Scientist: The target is a response regulator from Weeksella, possibly just one domain of it: MQILVVEDDKRISDFLTKGLEENGYLVTLCKTAEEVIENYLDLQWDLFIVDVMLPGIDGRQLVQTLRYKKITAPILMLSALNTV

The starting design is a nanobody: QVQLVESGGGSVQAGGSLRLSCAASGNTSGINNMGWFRQAPGKEREGVAALFIILGLAYYADSVKGRFTVSLDNAKNTVYLQMNSLKPEDTALYYCAAVEQEEDEETGEITLLDYWGQGTQVTVSA

A model of the two together, with the target as the first chain:
């Protein structure tokens, strides 16, 4: 199961990568929505995990772009309540 | 749409344990994350623990790691916070919070809604 994580905060991205990999998931990490759009739309993803707050194109805009391009994989948003 | 009710607060001496409960009711199908926050008198509210429900991952503030455990009972729509080895500095009003995620199927527009409980008091005596 392949998961694309879009998160620019290293503390959160390290937590997610470690936790997901320990559960047997394959994790790819991007720091920006632009990186996803440029490099990763030709691959099949089982799940996107997207931070709302991204530099440049924000997470909500990324989701709209993914759906416009007919990508139907589930998307889990990270919000301010996810950061302790 | 979603109502959160905390319980389990009380007074305990340092070194003691408490278990907080947060029961969620209403339409919970869109809830993707639940967590615990606390606020001590004169201080800003801070995050304590978060549970990423779909992922089954728990994230903790450094000050509570190893002492607090968050868990979910799906059948009861209830999140728990097990607090062990309590210290006086854990004294605070503890809030449950949840995040609902909805997506417009035609546009991909994401709406995130935050829900908060009323809080339950925890007091730890030296």
């Amino acid at each position: 199961m392949q998961i694309l994580v879009v998160e620019d905060d290293k503390r959160i991205s390290d937590f997610l990568t470690k936790g997901l990999e320990e559960n047997g998931y394959l994790v790819t990490l991007c720091k920006t929505a632009e990186e996803v759009i440029e490099n990763y739309l030709d691959l099949q993803w089982d799940l996107f995990i997207v931070d709302v707050m991204l530099p440049g194109i924000d997470g909500r805009q990324l989701v709209q772009t993914l759906r416009y391009k007919k990508i139907t994989a589930p998307i889990l948003m990270l919000s301010a309540l996810n950061t302790v | 749409q979603v109502q959160l009710v905390e319980s389990g607060g009380g007074s305990v001496q340092a070194g003691g344990s408490l278990r907080l409960s947060c029961a969620a009711s209403g339409n919970t199908s869109g809830i993707n994350n639940m967590g615990w926050f606390r606020q001590a008198p004169g201080k800003e509210r801070e995050g304590v623990a978060a549970l990423f429900i779909i992922l089954g991952l728990a994230y903790y503030a450094d000050s509570v790691k190893g002492r607090f455990t968050v868990s979910l009972d799906n059948a009861k729509n209830t999140v728990y916070l097990q607090m062990n080895s309590l210290k006086p500095e854990d004294t605070a009003l503890y809030y449950c919070a949840a995040v609902e995620q909805e997506e417009d199927e035609e546009t991909g527009e994401i709406t995130l809604l935050d829900y908060w409980g009323q809080g339950t008091q925890v007091t730890v005596s030296a």

With both chains numbered sequentially, rather than by an antibody scheme, how does it sit?

Colleague: Every structure and binding outcome here is computed, not measured. The binder's CDR2 covers a hydrophobic patch formed by target helix residues I12, F15 and L20 and strand residues I49, L76 and L78. In CDR3, Q101 hydrogen-bonds to the backbone of target I75 and M77, and E103 forms a salt bridge with target R67. The target's loop residue L81 nestles among binder F37, V99, D114 and W116.

Scientist: In CDR2, L55 rests against the target's I49 and L76. What does L55Y do?

Colleague: It is predicted to impair binding. The tyrosine leaves those strand residues for target M1, Y25 and L47. Its polar hydroxyl may be a poor fit for this greasy area.

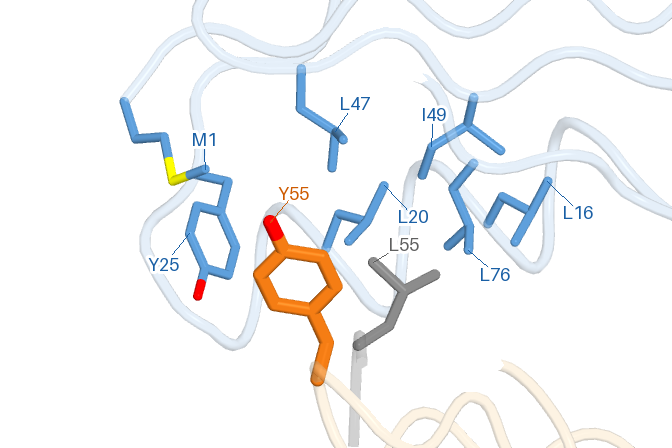
L55Y near target I49, L76, M1, Y25 and L47, with the old side chain gray, the new one orange and target residues blue. Dashes in these pictures mark polar contacts in a single prediction; the text goes by what most predictions agree on, which may be fewer bonds.

Scientist: What about Y59Q? That CDR2 tyrosine touches target I12, F15 and V84.

Colleague: This mutation is predicted to improve binding, and the design becomes the incumbent. Glutamine gives up I12, keeps F15 and V84, and hydrogen-bonds to the V84 backbone. A flexible amide probably suits the edge of the target's loop better than a rigid ring.

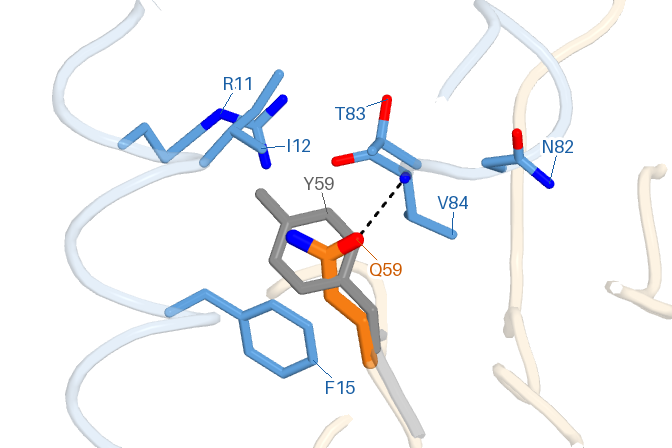
Y59Q with target I12, F15, N82 and V84.

Scientist: Then N33E/A50Y. N33 in CDR1 hydrogen-bonds to the backbone of target N82, while A50 in CDR2 only grazes N82 and V84.

Colleague: Together they are predicted to improve binding, giving a new incumbent. E33 hydrogen-bonds to the side chain and backbone of target S79. Y50 also bonds to S79 and lies against N82, and the binder's Q59 switches its hydrogen bond to N82. Longer polar side chains plausibly engage this loop more fully, though neither mutation can be credited separately.

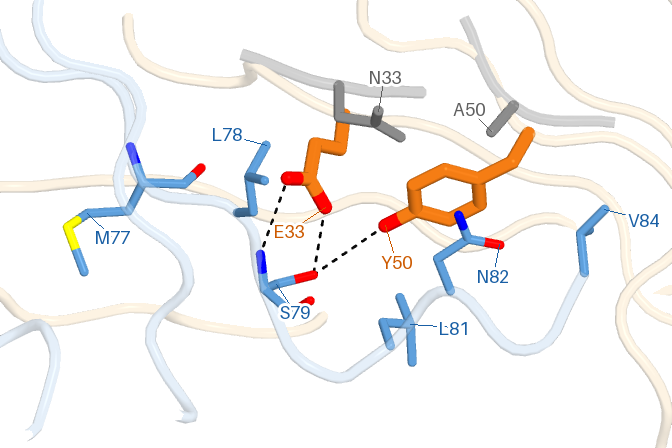
N33E/A50Y with target S79, L81, N82 and V84.

Scientist: How does E33T/Q59Y fare? It replaces the glutamate bonded to target S79 and the glutamine contacting F15, N82 and V84.

Colleague: Binding is predicted to be greatly impaired. T33 hardly reaches target N82, and Y59 turns to I12, F15 and a hydrogen bond with R11. The binder's Y50 also loses its bond to S79. The weakened hold on the loop is a likely cause, with the blame possibly shared.

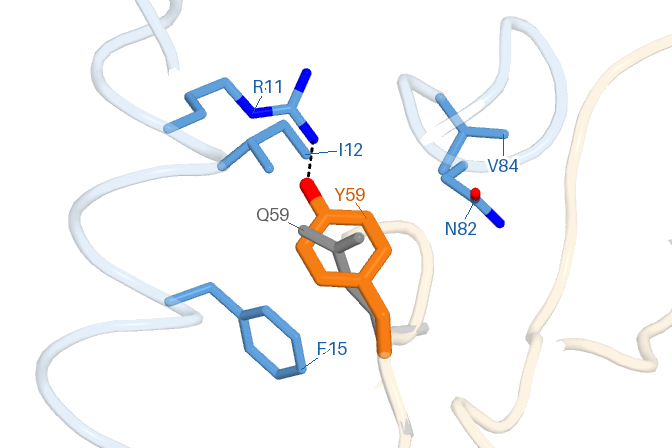
Q59Y with target R11, I12, F15, N82 and V84.

Scientist: Consider N32F/L112I. N32 in CDR1 touches target L76, and L112 in CDR3 touches V52, M77 and S79.

Colleague: The pair is predicted to impair binding, so the incumbent stays. F32 finds no partner beyond L76, while I112 keeps V52 and M77 but loses S79. Either the ring's bulk or isoleucine's branching near the backbone could disturb the fit.

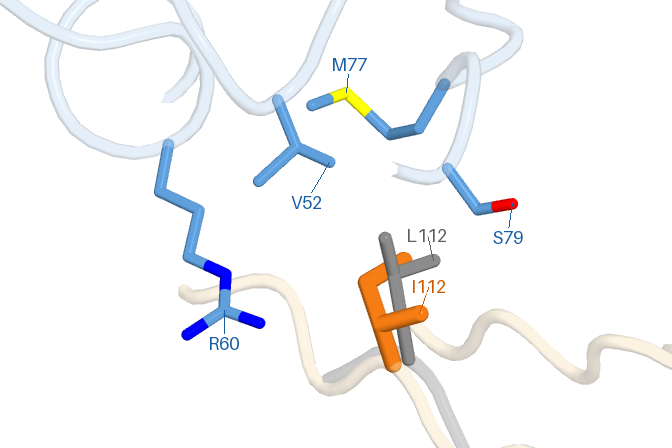
L112I with target V52, R60, M77 and S79.

Scientist: F52 in CDR2 lies against target F15 and L78. What happens with F52Y?

Colleague: Predicted binding is essentially unchanged, and the mutation is not kept. The ring holds both contacts, and its hydroxyl bonds to target N82. Elsewhere, binder I110 loses a backbone hydrogen bond to target R60, which may offset the gain.

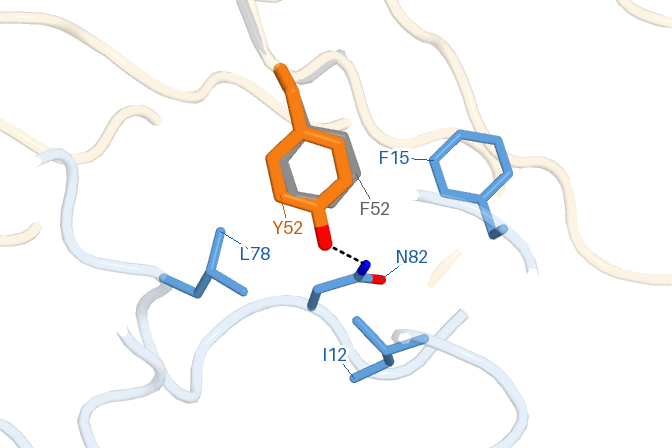
F52Y with target I12, F15, L78 and N82.

Scientist: And V99I in CDR3, where the valine meets target S79 and L81?

Colleague: That is predicted to impair binding. Isoleucine touches the same residues, but hydrogen bonds from binder G47 to target T83 and from binder Q59 to target N82 disappear. In this setting, the extra carbon may nudge the loop out of place.

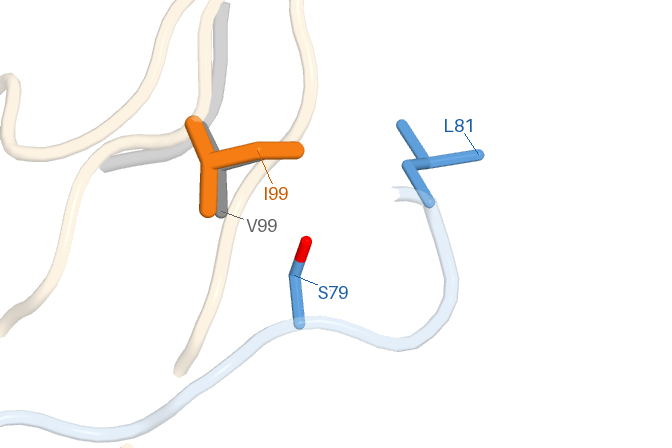
V99I with target S79 and L81.

Scientist: What of L55F/L112F? L55 is on target I49 and L76, and L112 is on V52, M77 and S79.

Colleague: Binding is predicted to stay about level, so the incumbent stands. F55 moves to target I3, L20, Y25 and L47, while F112 keeps the leucine's partners and adds R60. Both sites seem to have room for a nonpolar ring. That fits the idea that tyrosine's hydroxyl is the trouble at 55, though the paired mutation could mask a cost.

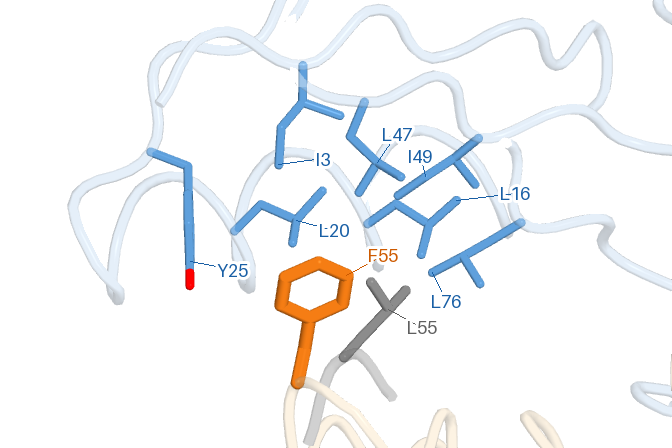
L55F with target I3, L20, Y25, L47, I49 and L76.

Scientist: T111 in CDR3 has no lasting contact with the target. Does T111N matter?

Colleague: It has no appreciable effect on predicted binding and is left behind. Asparagine finds no steady partner either, as expected for a small polar swap away from the contact surface.

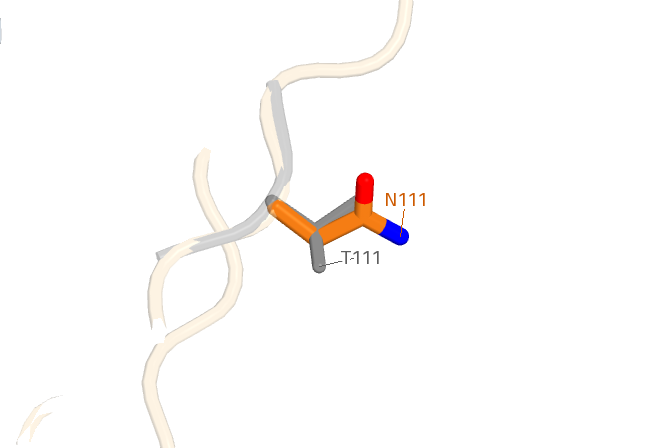
T111N, with no target residue close enough to draw.

Scientist: How about I53V? That CDR2 isoleucine also lacks a steady target contact.

Colleague: Predicted binding stays about the same, as does the incumbent. Valine remains clear of the target, so the missing carbon presumably contributes little to the interface.

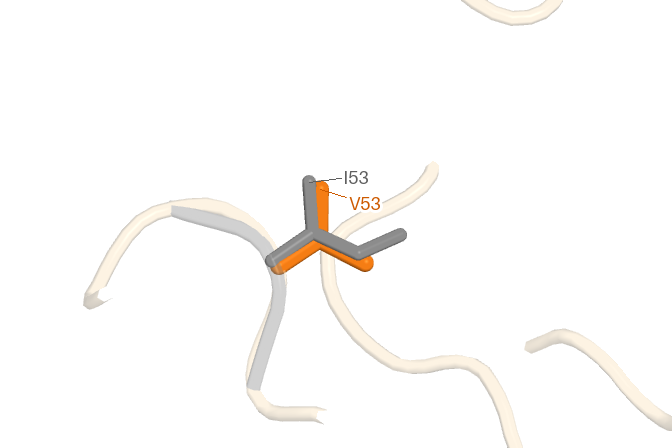
I53V, with no target residue within drawing range.

Scientist: Take L55I/I110Q. L55 touches target I49 and L76. I110 in CDR3 leans on target V63 and M77, with its backbone bonded to R60.

Colleague: The design is predicted to bind about as well as the incumbent and does not replace it. I55 keeps I49 and trades L76 for L20, staying in hydrophobic company. Q110 preserves the isoleucine's contacts, probably because its carbon stem can lie on the same surface.

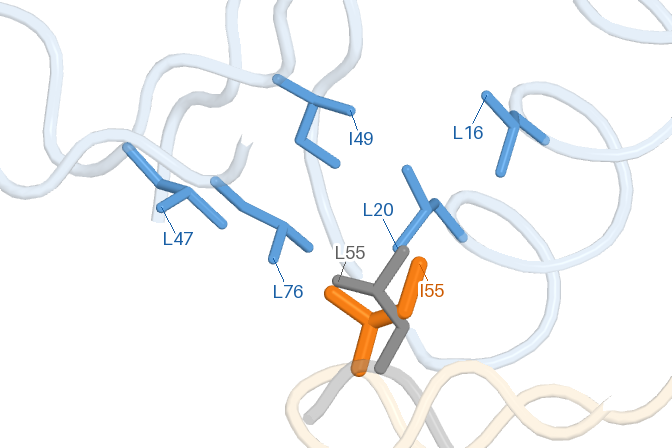
L55I with target L20, I49 and L76.

Scientist: What does Q101M/I110E do? Q101 bonds to the backbone of target I75 and M77, and I110 contacts R60, V63 and M77.

Colleague: It is predicted to impair binding. M101 still touches M77, but methionine has no amide to pair with the strand's backbone. E110 keeps V63 and M77 and loses the bond to R60. I suspect the missing strand hydrogen bonds, although a charge beside hydrophobic residues could also cost something.

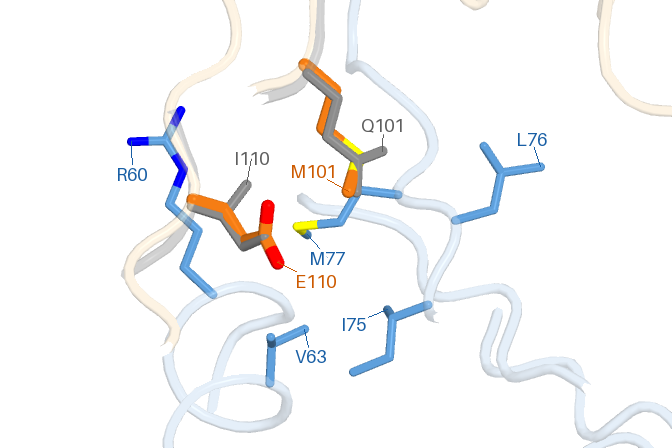
Q101M/I110E with target R60, V63, I75 and M77.

Scientist: Now L57Y/I110L. L57 in CDR2 sits on the target helix at F15, G19 and L20, and I110 has the same partners as before.

Colleague: Here the prediction is for severely impaired binding. Y57 contacts F15, L16 and G19 and hydrogen-bonds to the backbone of G19 and L20. L110 keeps V63 and M77 but loses R60. The new bonds do not explain the drop. Tyrosine may be too bulky so close to the helix, but its effect is not isolated.

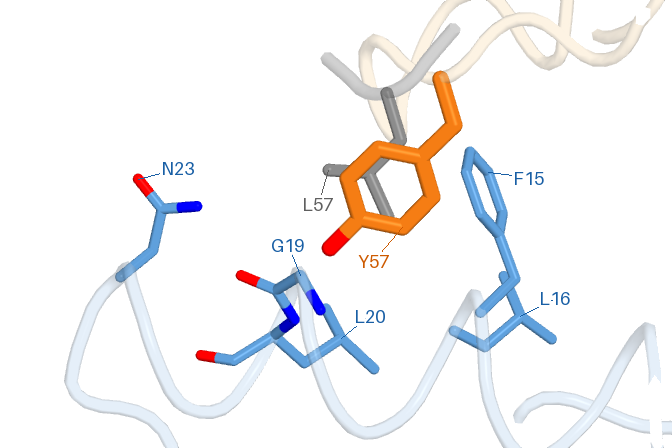
L57Y with target F15, L16, G19, L20 and N23.

Scientist: And Q59Y/V99I? Q59 touches target F15 and V84 and bonds to N82, while V99 meets S79 and L81.

Colleague: This combination is predicted to impair binding sharply. Y59 keeps F15 and V84 but lacks the N82 bond, and I99 only brushes S79. Bonds from binder G47 and Y50 to the same loop go too. Both mutations may contribute, and tyrosine at 59 again trails glutamine.

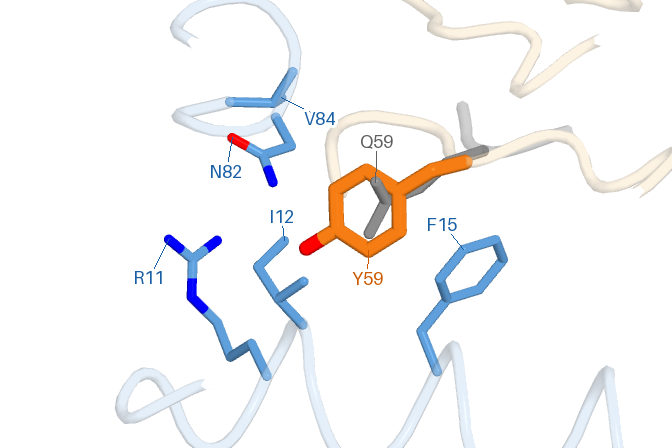
Q59Y with target R11, F15, N82 and V84.

Scientist: What about F52Y/V99I, with F52 on target F15 and L78, and V99 on S79 and L81?

Colleague: The pair is predicted to improve binding and becomes the incumbent. Y52 keeps its ring contacts, adds target L16 and bonds to N82, while I99 holds S79 and L81. Binder Y60 gains a backbone bond to target R11, and binder I110 reaches target I75, although several bonds to S79 and T83 are lost. Since neither mutation helps alone, they may jointly let the binder settle a little differently.

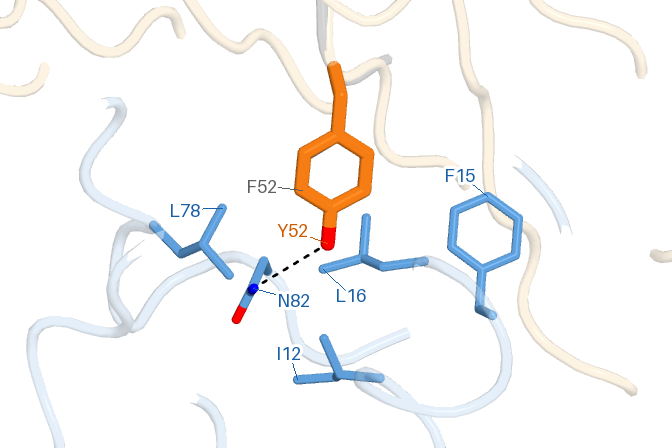
F52Y with target F15, L16, L78 and N82.

Scientist: Then A58G/D114R. A58 in CDR2 just skims target F15, and D114 in CDR3 touches L81.

Colleague: A large impairment of binding is predicted. G58 still only skims F15, and R114 makes little contact with target A80 or L81. Binder Y52 also loses target L16, and binder Q59 loses V84. Glycine may loosen CDR2, or the long, oppositely charged arginine may disrupt the seat for L81.

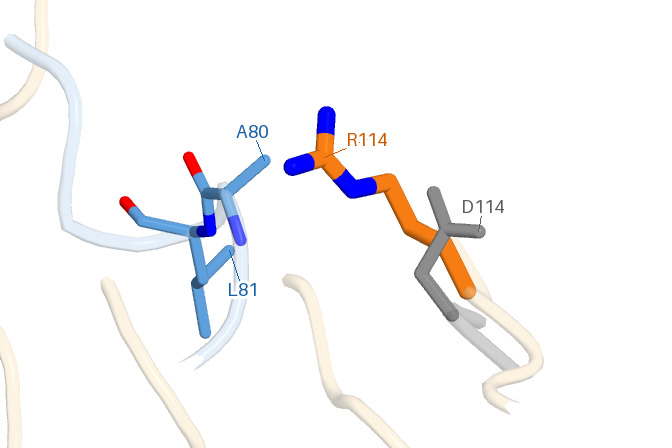
D114R with target A80 and L81.

Scientist: Which design comes out best overall?

Colleague: The one carrying N33E/A50Y/F52Y/Y59Q/V99I. It has a confidently modelled interface and is predicted to bind far better than the start: QVQLVESGGGSVQAGGSLRLSCAASGNTSGINEMGWFRQAPGKEREGVAYLYIILGLAQYADSVKGRFTVSLDNAKNTVYLQMNSLKPEDTALYYCAAIEQEEDEETGEITLLDYWGQGTQVTVSA

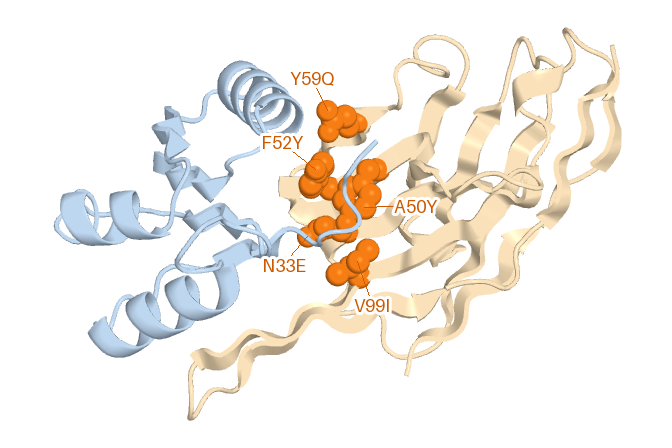
The whole final complex, with the target pale blue, the binder pale orange and side chains that differ from the start as orange spheres.

Scientist: So what does this target want from a binder?

Colleague: The predictions favor hydrophobic cover for its helix and strands, with polar groups along its loop. On the binder, that means a nonpolar residue at 55 and leucine at 57 around target L20, plus I110 and L112 over target M77. Q101 supplies an amide for the strand's backbone, and E103 and D62 pair with target R67 and R11.

At the target's S79 to V84 loop, they favor binder E33 with Y50, glutamine at 59, and Y52 together with I99, while F37, D114 and W116 help enclose target L81. The conservative swaps at 53 and 111 make little difference.

They disfavor tyrosine at 55 or 59, and I99 without Y52. Tyrosine at 57, methionine at 101, glycine at 58 and arginine at 114 are also suspect, though each appears only alongside another mutation. An added hydrogen bond is no guarantee of better predicted binding, and a mutation's value can depend on what accompanies it.